# Computed variants of a nanobody against a glutaredoxin domain from saccharomyceta

## The site and the starting design

The target is a glutaredoxin domain-containing protein from saccharomyceta. The site addressed here poses a mixed chemical problem. Greasy and aromatic side chains (I11, F47 and W60) lie among charged ones (K7, E10 and E56), while N13, S14, H15 and Q16 form a polar edge. A binder must bury the first group without stranding the second.

Target sequence: MSDYNTKAKEIINSHQFVQFSANWCPDCVYANSVWSKFGVSDKVHVFDIGNLSKDEQAQWRDAFESVSKIRNLPTIFVNGKAWGTESELHKYESKGTLKDELSKIGLIN

The binder is a nanobody, numbered sequentially along the chain shown rather than by an antibody scheme.

Starting binder sequence: QVQLQESGGGLVQAGGSLRLSCAVSGISSILGINYWYRQAPGKQRELVAIIFSAGDTNYADSAKGRFTISRDNTKNTVYLQMDNLKPEDTAVYYCNAPWRRASYWGQGTQVTVSS

Backbone model:
Amino acid sequence: MSDYNTKAKEIINSHQFVQFSANWCPDCVYANSVWSKFGVSDKVHVFDIGNLSKDEQAQWRDAFESVSKIRNLPTIFVNGKAWGTESELHKYESKGTLKDELSKIGLIN
Amino acid sequence: QVQLQESGGGLVQAGGSLRLSCAVSGISSILGINYWYRQAPGKQRELVAIIFSAGDTNYADSAKGRFTISRDNTKNTVYLQMDNLKPEDTAVYYCNAPWRRASYWGQGTQVTVSS
């Protein structure tokens, strides 16, 4: 039995906006900077595993991948569903559509 | 309508203990997921402990073996028992109780651990 998969599902569903994250990951730092830029850091529940042991980080990463089908850090969930990773944020930023996309998911006005 | 009120913080010497309480009102049950976070001045808010719907728990490495999250459904209260406190545990401690994906936070309770 994988208690971690059940726990990951519960975390993903606990808040409207959830980020699976690690503080050592540059892509997670980038995502956090996007939230700060739009003044929405307090709306994004960041579940950060970076200070956990290597074994525990691996268990969490395996669990979130099992649930979401995405291994990337960060993985961003909206209303309990995987929405994207840092790649989506970069894509939207380079296209000039980032503000519109964040508005579509209800993160900004 | 949903309100969280933390209490139990204070000044304590290193090696001491505190029990934090998070009283939850405005919902019928606290059986869902509950979190404790902390934030020291100039630092990012960090996870301390989680209690899941099934009652099992997870802890940040800094809290393992010293802190225990629990709850009492008859009092709609979540607890954080903190033992063997260290100066680096000094922070404002917040509880978080999501309900129907809305996030509810208390105002925080200050814990200060002197050396």

In the starting model, binder residues I33 and F52 packed against target helix residues E10 and I11, and L47 and I50 covered strand residue F47. D56 formed a salt bridge with K7, and R101 in CDR3 reached the loop around H15 and Q16. Each variant below was compared with the reference, the best design at that point. Structures and outcomes alike were computed; no experiment has tested them.

## F52M and P98R

The first variant combined F52M in CDR2 with P98R in CDR3. Predicted binding affinity following this pair was much lower, and the reference stayed as it was. In the reference, F52 packed on K7, E10 and I11 of the target, and P98 packed on S14 and H15. The variant gave no reliable model of the complex, so its new contacts cannot be read. Loss of the aromatic ring at 52 may have contributed, but the two mutations were not separated.

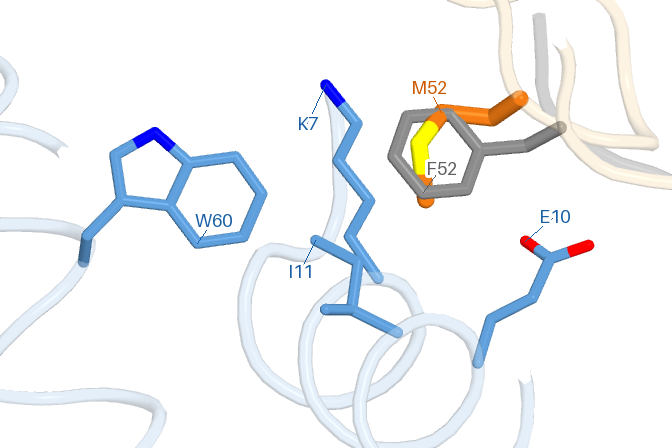
Close-up of F52M, with the old side chain in gray, the new one in orange and target residues K7, E10, I11 and W60 in blue. Each close-up shows one of several predicted models, with close polar atoms joined by dashes; the description keeps to bonds found in a majority of the models.

## I33H and S53F

The next variant carried I33H in CDR1 and S53F in CDR2. Under these mutations, the interface with the target was predicted to become far weaker, and the reference was kept. I33 had packed on E10 and I11, while S53 had hydrogen-bonded to E10 through both its backbone and its side chain. Again the modelled complex was too uncertain for the replacements to be assigned contacts. Phenylalanine cannot supply the side-chain hydrogen bond of serine, which may be part of the reason; the share of each mutation is unknown.

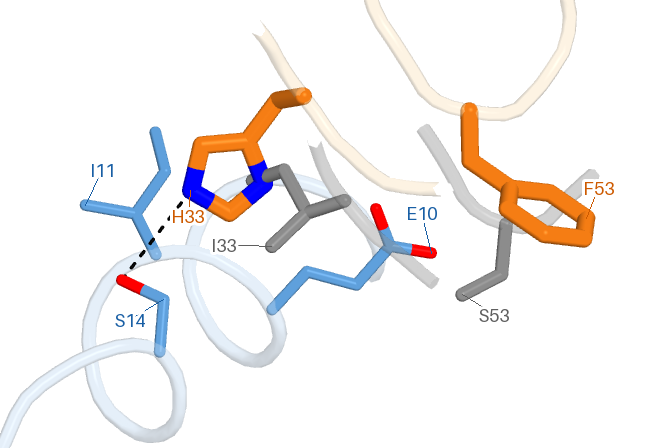
Close-up of I33H and S53F with target residues E10, I11 and S14.

## S103G

This variant had a single mutation, S103G, in CDR3. As far as binding the target goes, S103G was predicted to be strongly beneficial, and the variant became the new reference. The serine had hydrogen-bonded to target residue H15; the glycine, with no side chain, made only marginal contact there. Elsewhere, I33 gained packing on S14. The contacts do not account for so large a gain. The small size of glycine may have let the loop settle better, but that remains a guess.

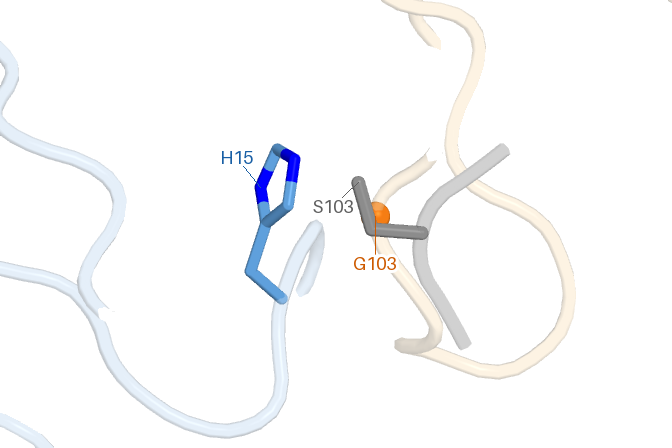
Close-up of S103G with target residue H15.

## Y35H and R101Q

Y35H in CDR1 was joined here by R101Q in CDR3. Computed affinity following the two mutations was much lower, so the S103G design remained the reference. Y35 had hydrogen-bonded to S14 and packed on S14, H15 and H45; H35 kept only H45, by packing and a hydrogen bond. R101 had bonded to N13 and packed on N13, H15, Q16 and N79, with a backbone-to-backbone hydrogen bond to Q16. Q101 retained just a slight contact with Q16. The shorter, uncharged glutamine probably could not replace arginine's reach, although the loss at 35 came with it.

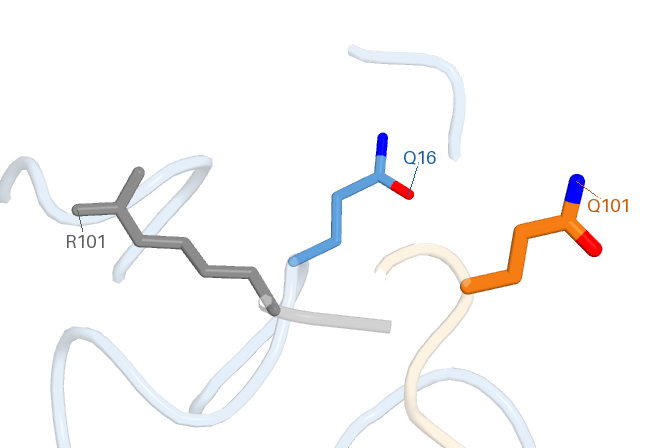
Close-up of R101Q with target residue Q16, the reference binder laid onto the variant's pose.

## R101K

R101K was then modelled alone. Under this mutation, the interface was predicted to become neither clearly stronger nor clearly weaker, and the reference was retained. K101 kept the hydrogen bonds to N13, the packing on H15 and the backbone pairing with Q16. It lost the arginine's packing on N13, Q16 and N79. Lysine is also long and positively charged, which may explain why so much of the contact pattern, and the predicted binding, survived.

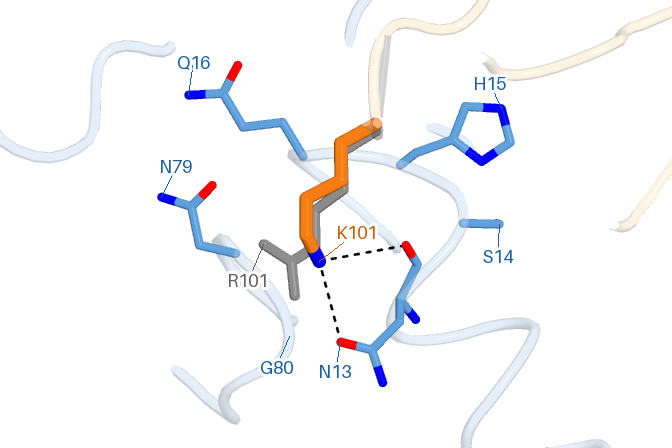
Close-up of R101K with target residues N13, S14, H15, Q16, N79 and G80.

## I50L and N58E

Two CDR2 positions changed together in this variant: I50L and N58E. As far as binding goes, the pair was predicted to be detrimental, and the reference did not change. I50 had packed on F47, whereas L50 hardly met it. N58 had hydrogen-bonded to K7 and E56 and packed on K7. E58 formed a salt bridge with K7 and packed on W60, but it also sat close to E56, which carries the same charge. That repulsion may have offset the new salt bridge. D56 also lost its hydrogen bonds to S2, and the two mutations cannot be judged separately.

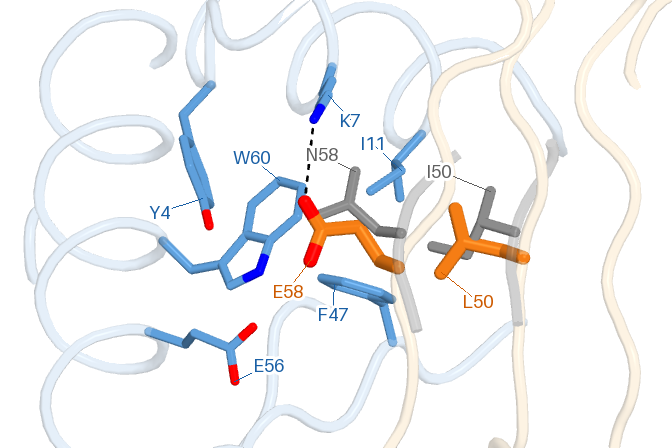
Close-up of N58E and I50L with target residues Y4, K7, I11, F47, E56 and W60.

## Y35V and N58H

Here Y35V accompanied N58H. Modelled affinity following these mutations was much lower, and the reference held. Y35 lost its hydrogen bond to S14 and its packing on S14 and H15, leaving V35 with a faint contact to H45. H58, in contrast, kept the hydrogen bonds to K7 and E56 and packed on Y4, K7 and W60. D56 lost its contacts with S2. Valine is smaller than tyrosine and has no hydroxyl, so the change at 35 is a likely contributor, though the pairing leaves this unproven.

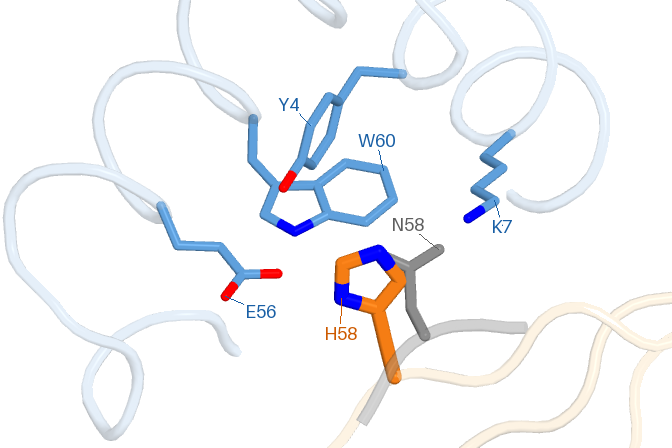
Close-up of N58H with target residues Y4, K7, E56 and W60.

## F52Y

F52Y adds a single hydroxyl to the CDR2 phenylalanine. Under this mutation, the interface was expected to become weaker, and the reference was unchanged. Y52 packed on the same three target residues as F52: K7, E10 and I11. The differences lay elsewhere, as D56 lost its contacts with S2 and came close to D3, another acidic residue. The added polarity may be poorly suited to this packed position, but the contacts at 52 itself do not show why.

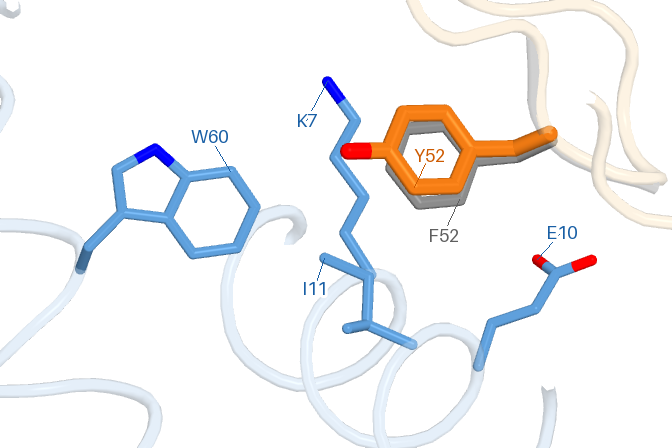
Close-up of F52Y with target residues K7, E10, I11 and W60.

## I50K

This variant replaced the isoleucine at 50 with lysine. As far as binding the target goes, I50K was predicted to be strongly detrimental, and the reference remained in place. I50 had packed on the strand residue F47. No trustworthy pose was obtained for K50, so its contacts cannot be described. The likely reason is that lysine brings a positive charge to a spot where an aliphatic side chain had faced an aromatic one.

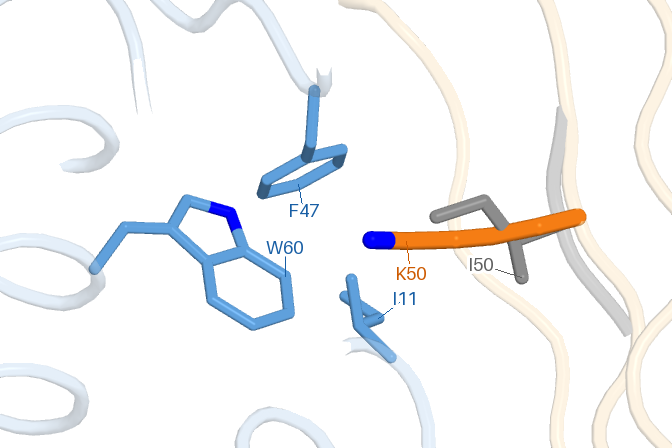
Close-up of I50K with target residues I11, F47 and W60, the variant laid onto the reference's pose.

## Y35T and R101L

Y35T and R101L were introduced together. Predicted affinity following the pair was lower, and the reference stood. T35 was left with a weak contact to H45 in place of the tyrosine's hydrogen bond to S14 and its packing on S14, H15 and H45. L101 still packed on H15 and Q16 and kept the backbone pairing with Q16, but its side chain cannot hydrogen-bond to N13 as the arginine had. I50 also lost its packing on F47. Loss of polar contacts may explain the drop, without showing which mutation mattered more.

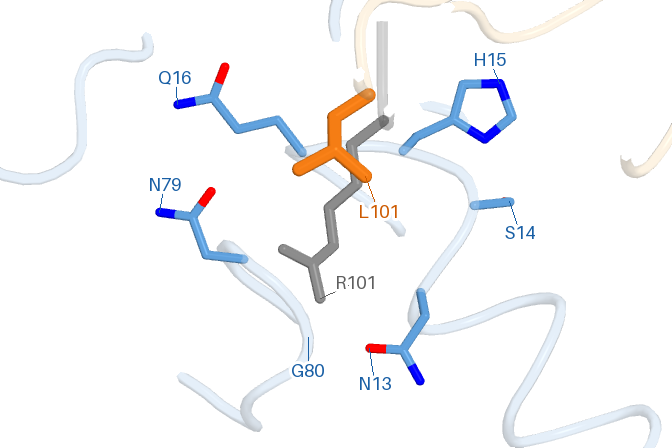
Close-up of R101L with target residues N13, S14, H15, Q16, N79 and G80.

## N34V and N58W

N34V in CDR1 and N58W in CDR2 made up the next variant. Under these mutations, the interface was predicted to become stronger, and the variant became the new reference, carrying both forward with S103G. Residue 34 had no steady target contact before or after. W58 changed far more: where N58 had bonded to K7 and E56 and packed on K7, the tryptophan hydrogen-bonded to Y4 and E56 and packed on Y4, K7, L52, E56 and W60. The large aromatic surface probably helped, although N34V was never tested apart from it.

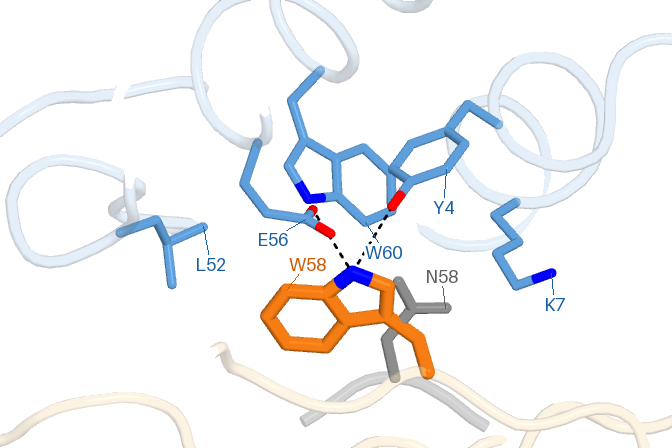
Close-up of N58W with target residues Y4, K7, L52, E56 and W60.

## S29G and P98T

S29G in CDR1 was combined with P98T in CDR3. As far as binding goes, the pair was predicted to be beneficial, and the reference now included both. Residue 29 touched nothing steadily in either model, and T98 packed on S14 and H15 just as P98 had. Changes appeared elsewhere: Y35 gained packing on F47, Q44 on N23 and E46 on N51, while the hydrogen bonds from Y35 to S14 and from W58 to E56 disappeared. The direct contacts of the mutated residues do not explain the gain.

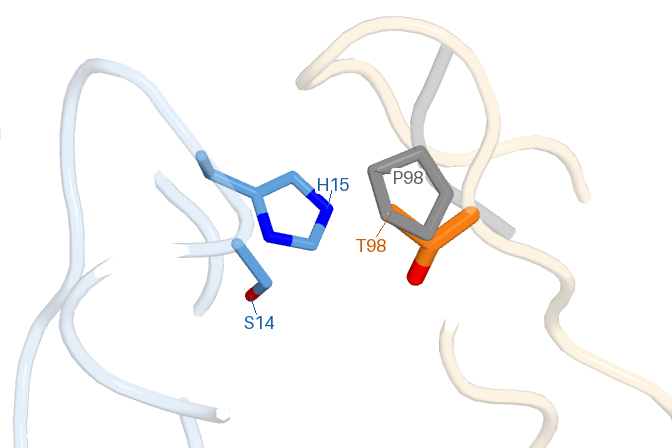
Close-up of P98T with target residues S14 and H15.

## S53E and A102N

This variant joined S53E in CDR2 to A102N in CDR3. Computed affinity following the two mutations was about the same, and the reference was kept. S53 had hydrogen-bonded to E10 through its backbone and side chain; E53 held no steady contact, perhaps because two acidic residues repel. A102 had only grazed S14 and H15, and N102 only grazed H15. W58 also lost its packing on E56. Despite these losses, no clear change in binding was predicted.

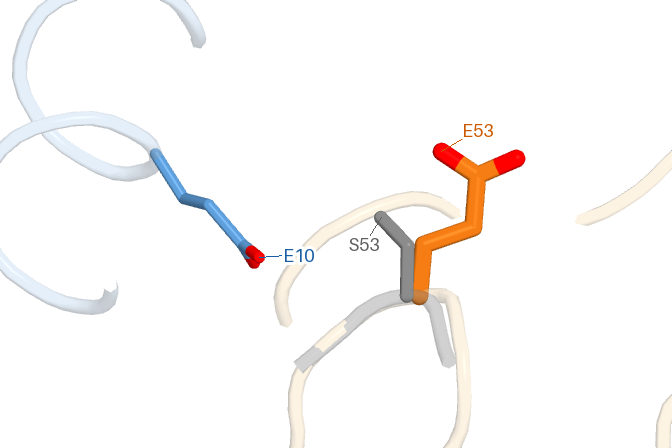
Close-up of S53E with target residue E10.

## A102S

Only residue 102 changed in this variant, from alanine to serine. Under A102S, the interface was predicted to become neither stronger nor weaker to any clear degree, and the reference was retained. The alanine's light contact with S14 and H15 shrank to a light contact with H15 alone. A small side chain replaced another small one at the margin of the interface, which fits the lack of a clear effect.

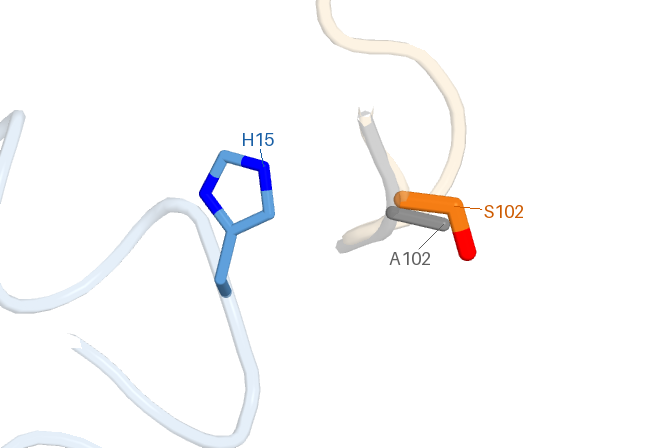
Close-up of A102S with target residue H15.

## R101K and A102R

R101K returned, now with A102R beside it. As far as binding goes, the pair was predicted to be roughly neutral, and the reference did not move. In this reference, R101 hydrogen-bonded to the backbone of N13 and H15 and packed on S14 and H15. K101 kept the bond to the N13 backbone and the packing on H15. R102, despite its size, made only slight contact with H15. Retention of a positive charge at 101 may again have limited the loss.

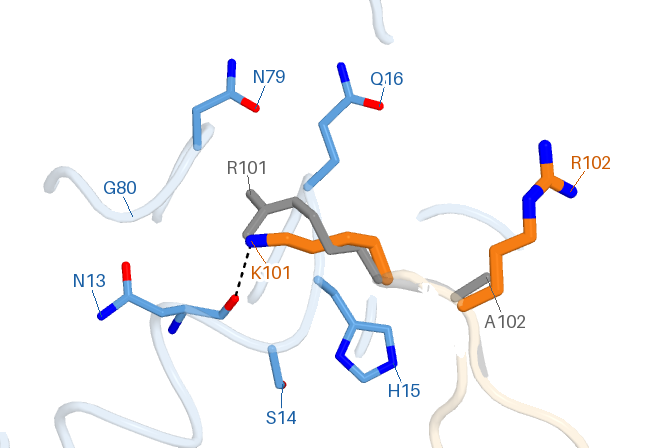
Close-up of R101K and A102R with target residues N13, S14, H15, Q16, N79 and G80.

## S53N

S53N placed a slightly larger polar side chain in CDR2. Modelled affinity following this mutation was about the same, and the reference was unchanged. The backbone and side-chain hydrogen bonds from S53 to E10 were both lost, and N53 made no more than a passing contact with that residue. The hydrogen bonds to E10 therefore seem to contribute little to the prediction, since their loss had no clear cost.

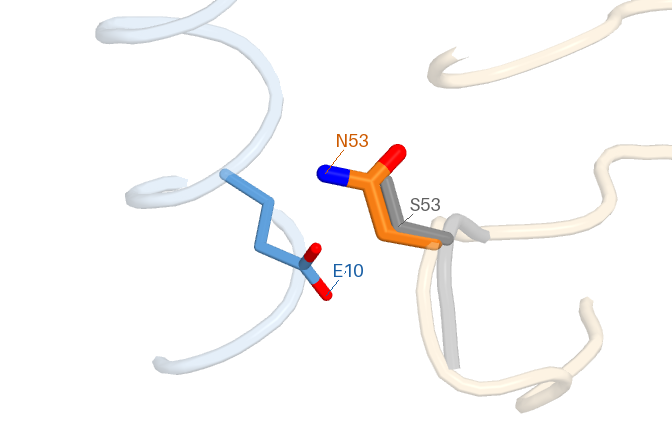
Close-up of S53N with target residue E10.

## R101N and G103Y

The last variant paired R101N with G103Y, both in CDR3. Under these mutations, the interface was predicted to become weaker, and the reference was kept. N101 lost the arginine's hydrogen bonds and packing, keeping marginal contact with H15 and Q16. Y103 gained a great deal: packing on H15, D42, K43, V44 and H45, and hydrogen bonds to the backbone of S41, D42 and V44. Y35 lost its hydrogen bond to H45, and T98 its packing on H15. The new tyrosine contacts evidently did not compensate in the prediction, perhaps because asparagine is too short to replace arginine.

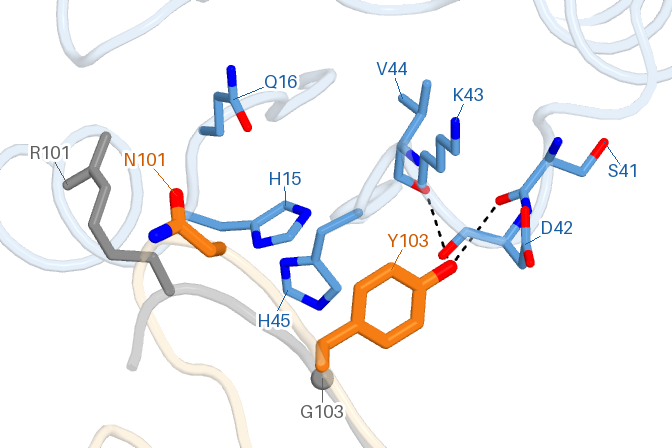
Close-up of G103Y and R101N with target residues H15, Q16, S41, D42, K43, V44 and H45.

## The best design

The best design overall was the variant that added S29G and P98T to S103G, N34V and N58W. It was predicted to bind far better than the starting design, with a confidently modelled interface.

Best binder sequence: QVQLQESGGGLVQAGGSLRLSCAVSGISGILGIVYWYRQAPGKQRELVAIIFSAGDTWYADSAKGRFTISRDNTKNTVYLQMDNLKPEDTAVYYCNATWRRAGYWGQGTQVTVSS

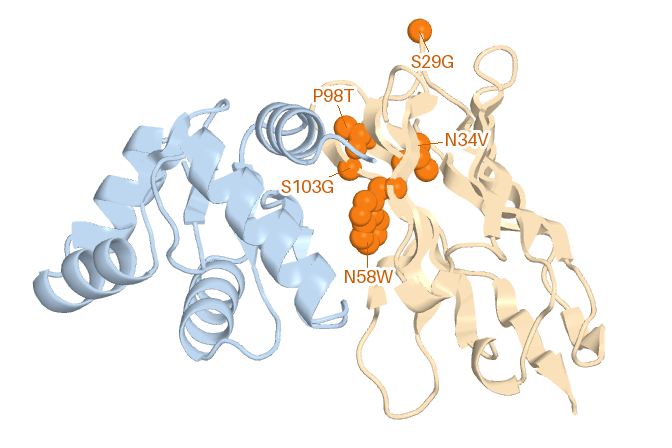
The whole complex, with the target in pale blue, the binder in pale orange and the side chains that differ from the start shown as orange spheres.

## What this target wants from a binder

The predictions favor a greasy, aromatic CDR2 surface against the target's K7, E10, I11, F47 and W60. Position 52 favored phenylalanine: tyrosine alone was worse, and methionine fared badly in a pair. Position 50 favored isoleucine over F47, and lysine there should be avoided. At 58, tryptophan appeared in a better design and spanned Y4, K7, L52, E56 and W60, whereas glutamate, close to E56, appeared in a worse one. Both results came from paired mutations.

Near H45 and the polar edge, tyrosine at 35 looks worth keeping, since histidine, valine and threonine all occurred in weaker variants, each alongside another mutation. Position 101 favored a long, positively charged side chain: lysine roughly matched arginine, while glutamine, leucine and asparagine appeared only in weaker pairs. Glycine suited 103 better than serine, and tyrosine there did not help when R101 was also lost.

Other positions were more tolerant or less clear. Serine, asparagine and, in a pair, glutamate gave similar predictions at 53, as did several small or polar residues at 102. At 98, threonine accompanied a gain and arginine a large loss, but neither was isolated. The wider lesson is that more contacts did not always mean better predicted binding; fit and charge at the central positions are the safer guides.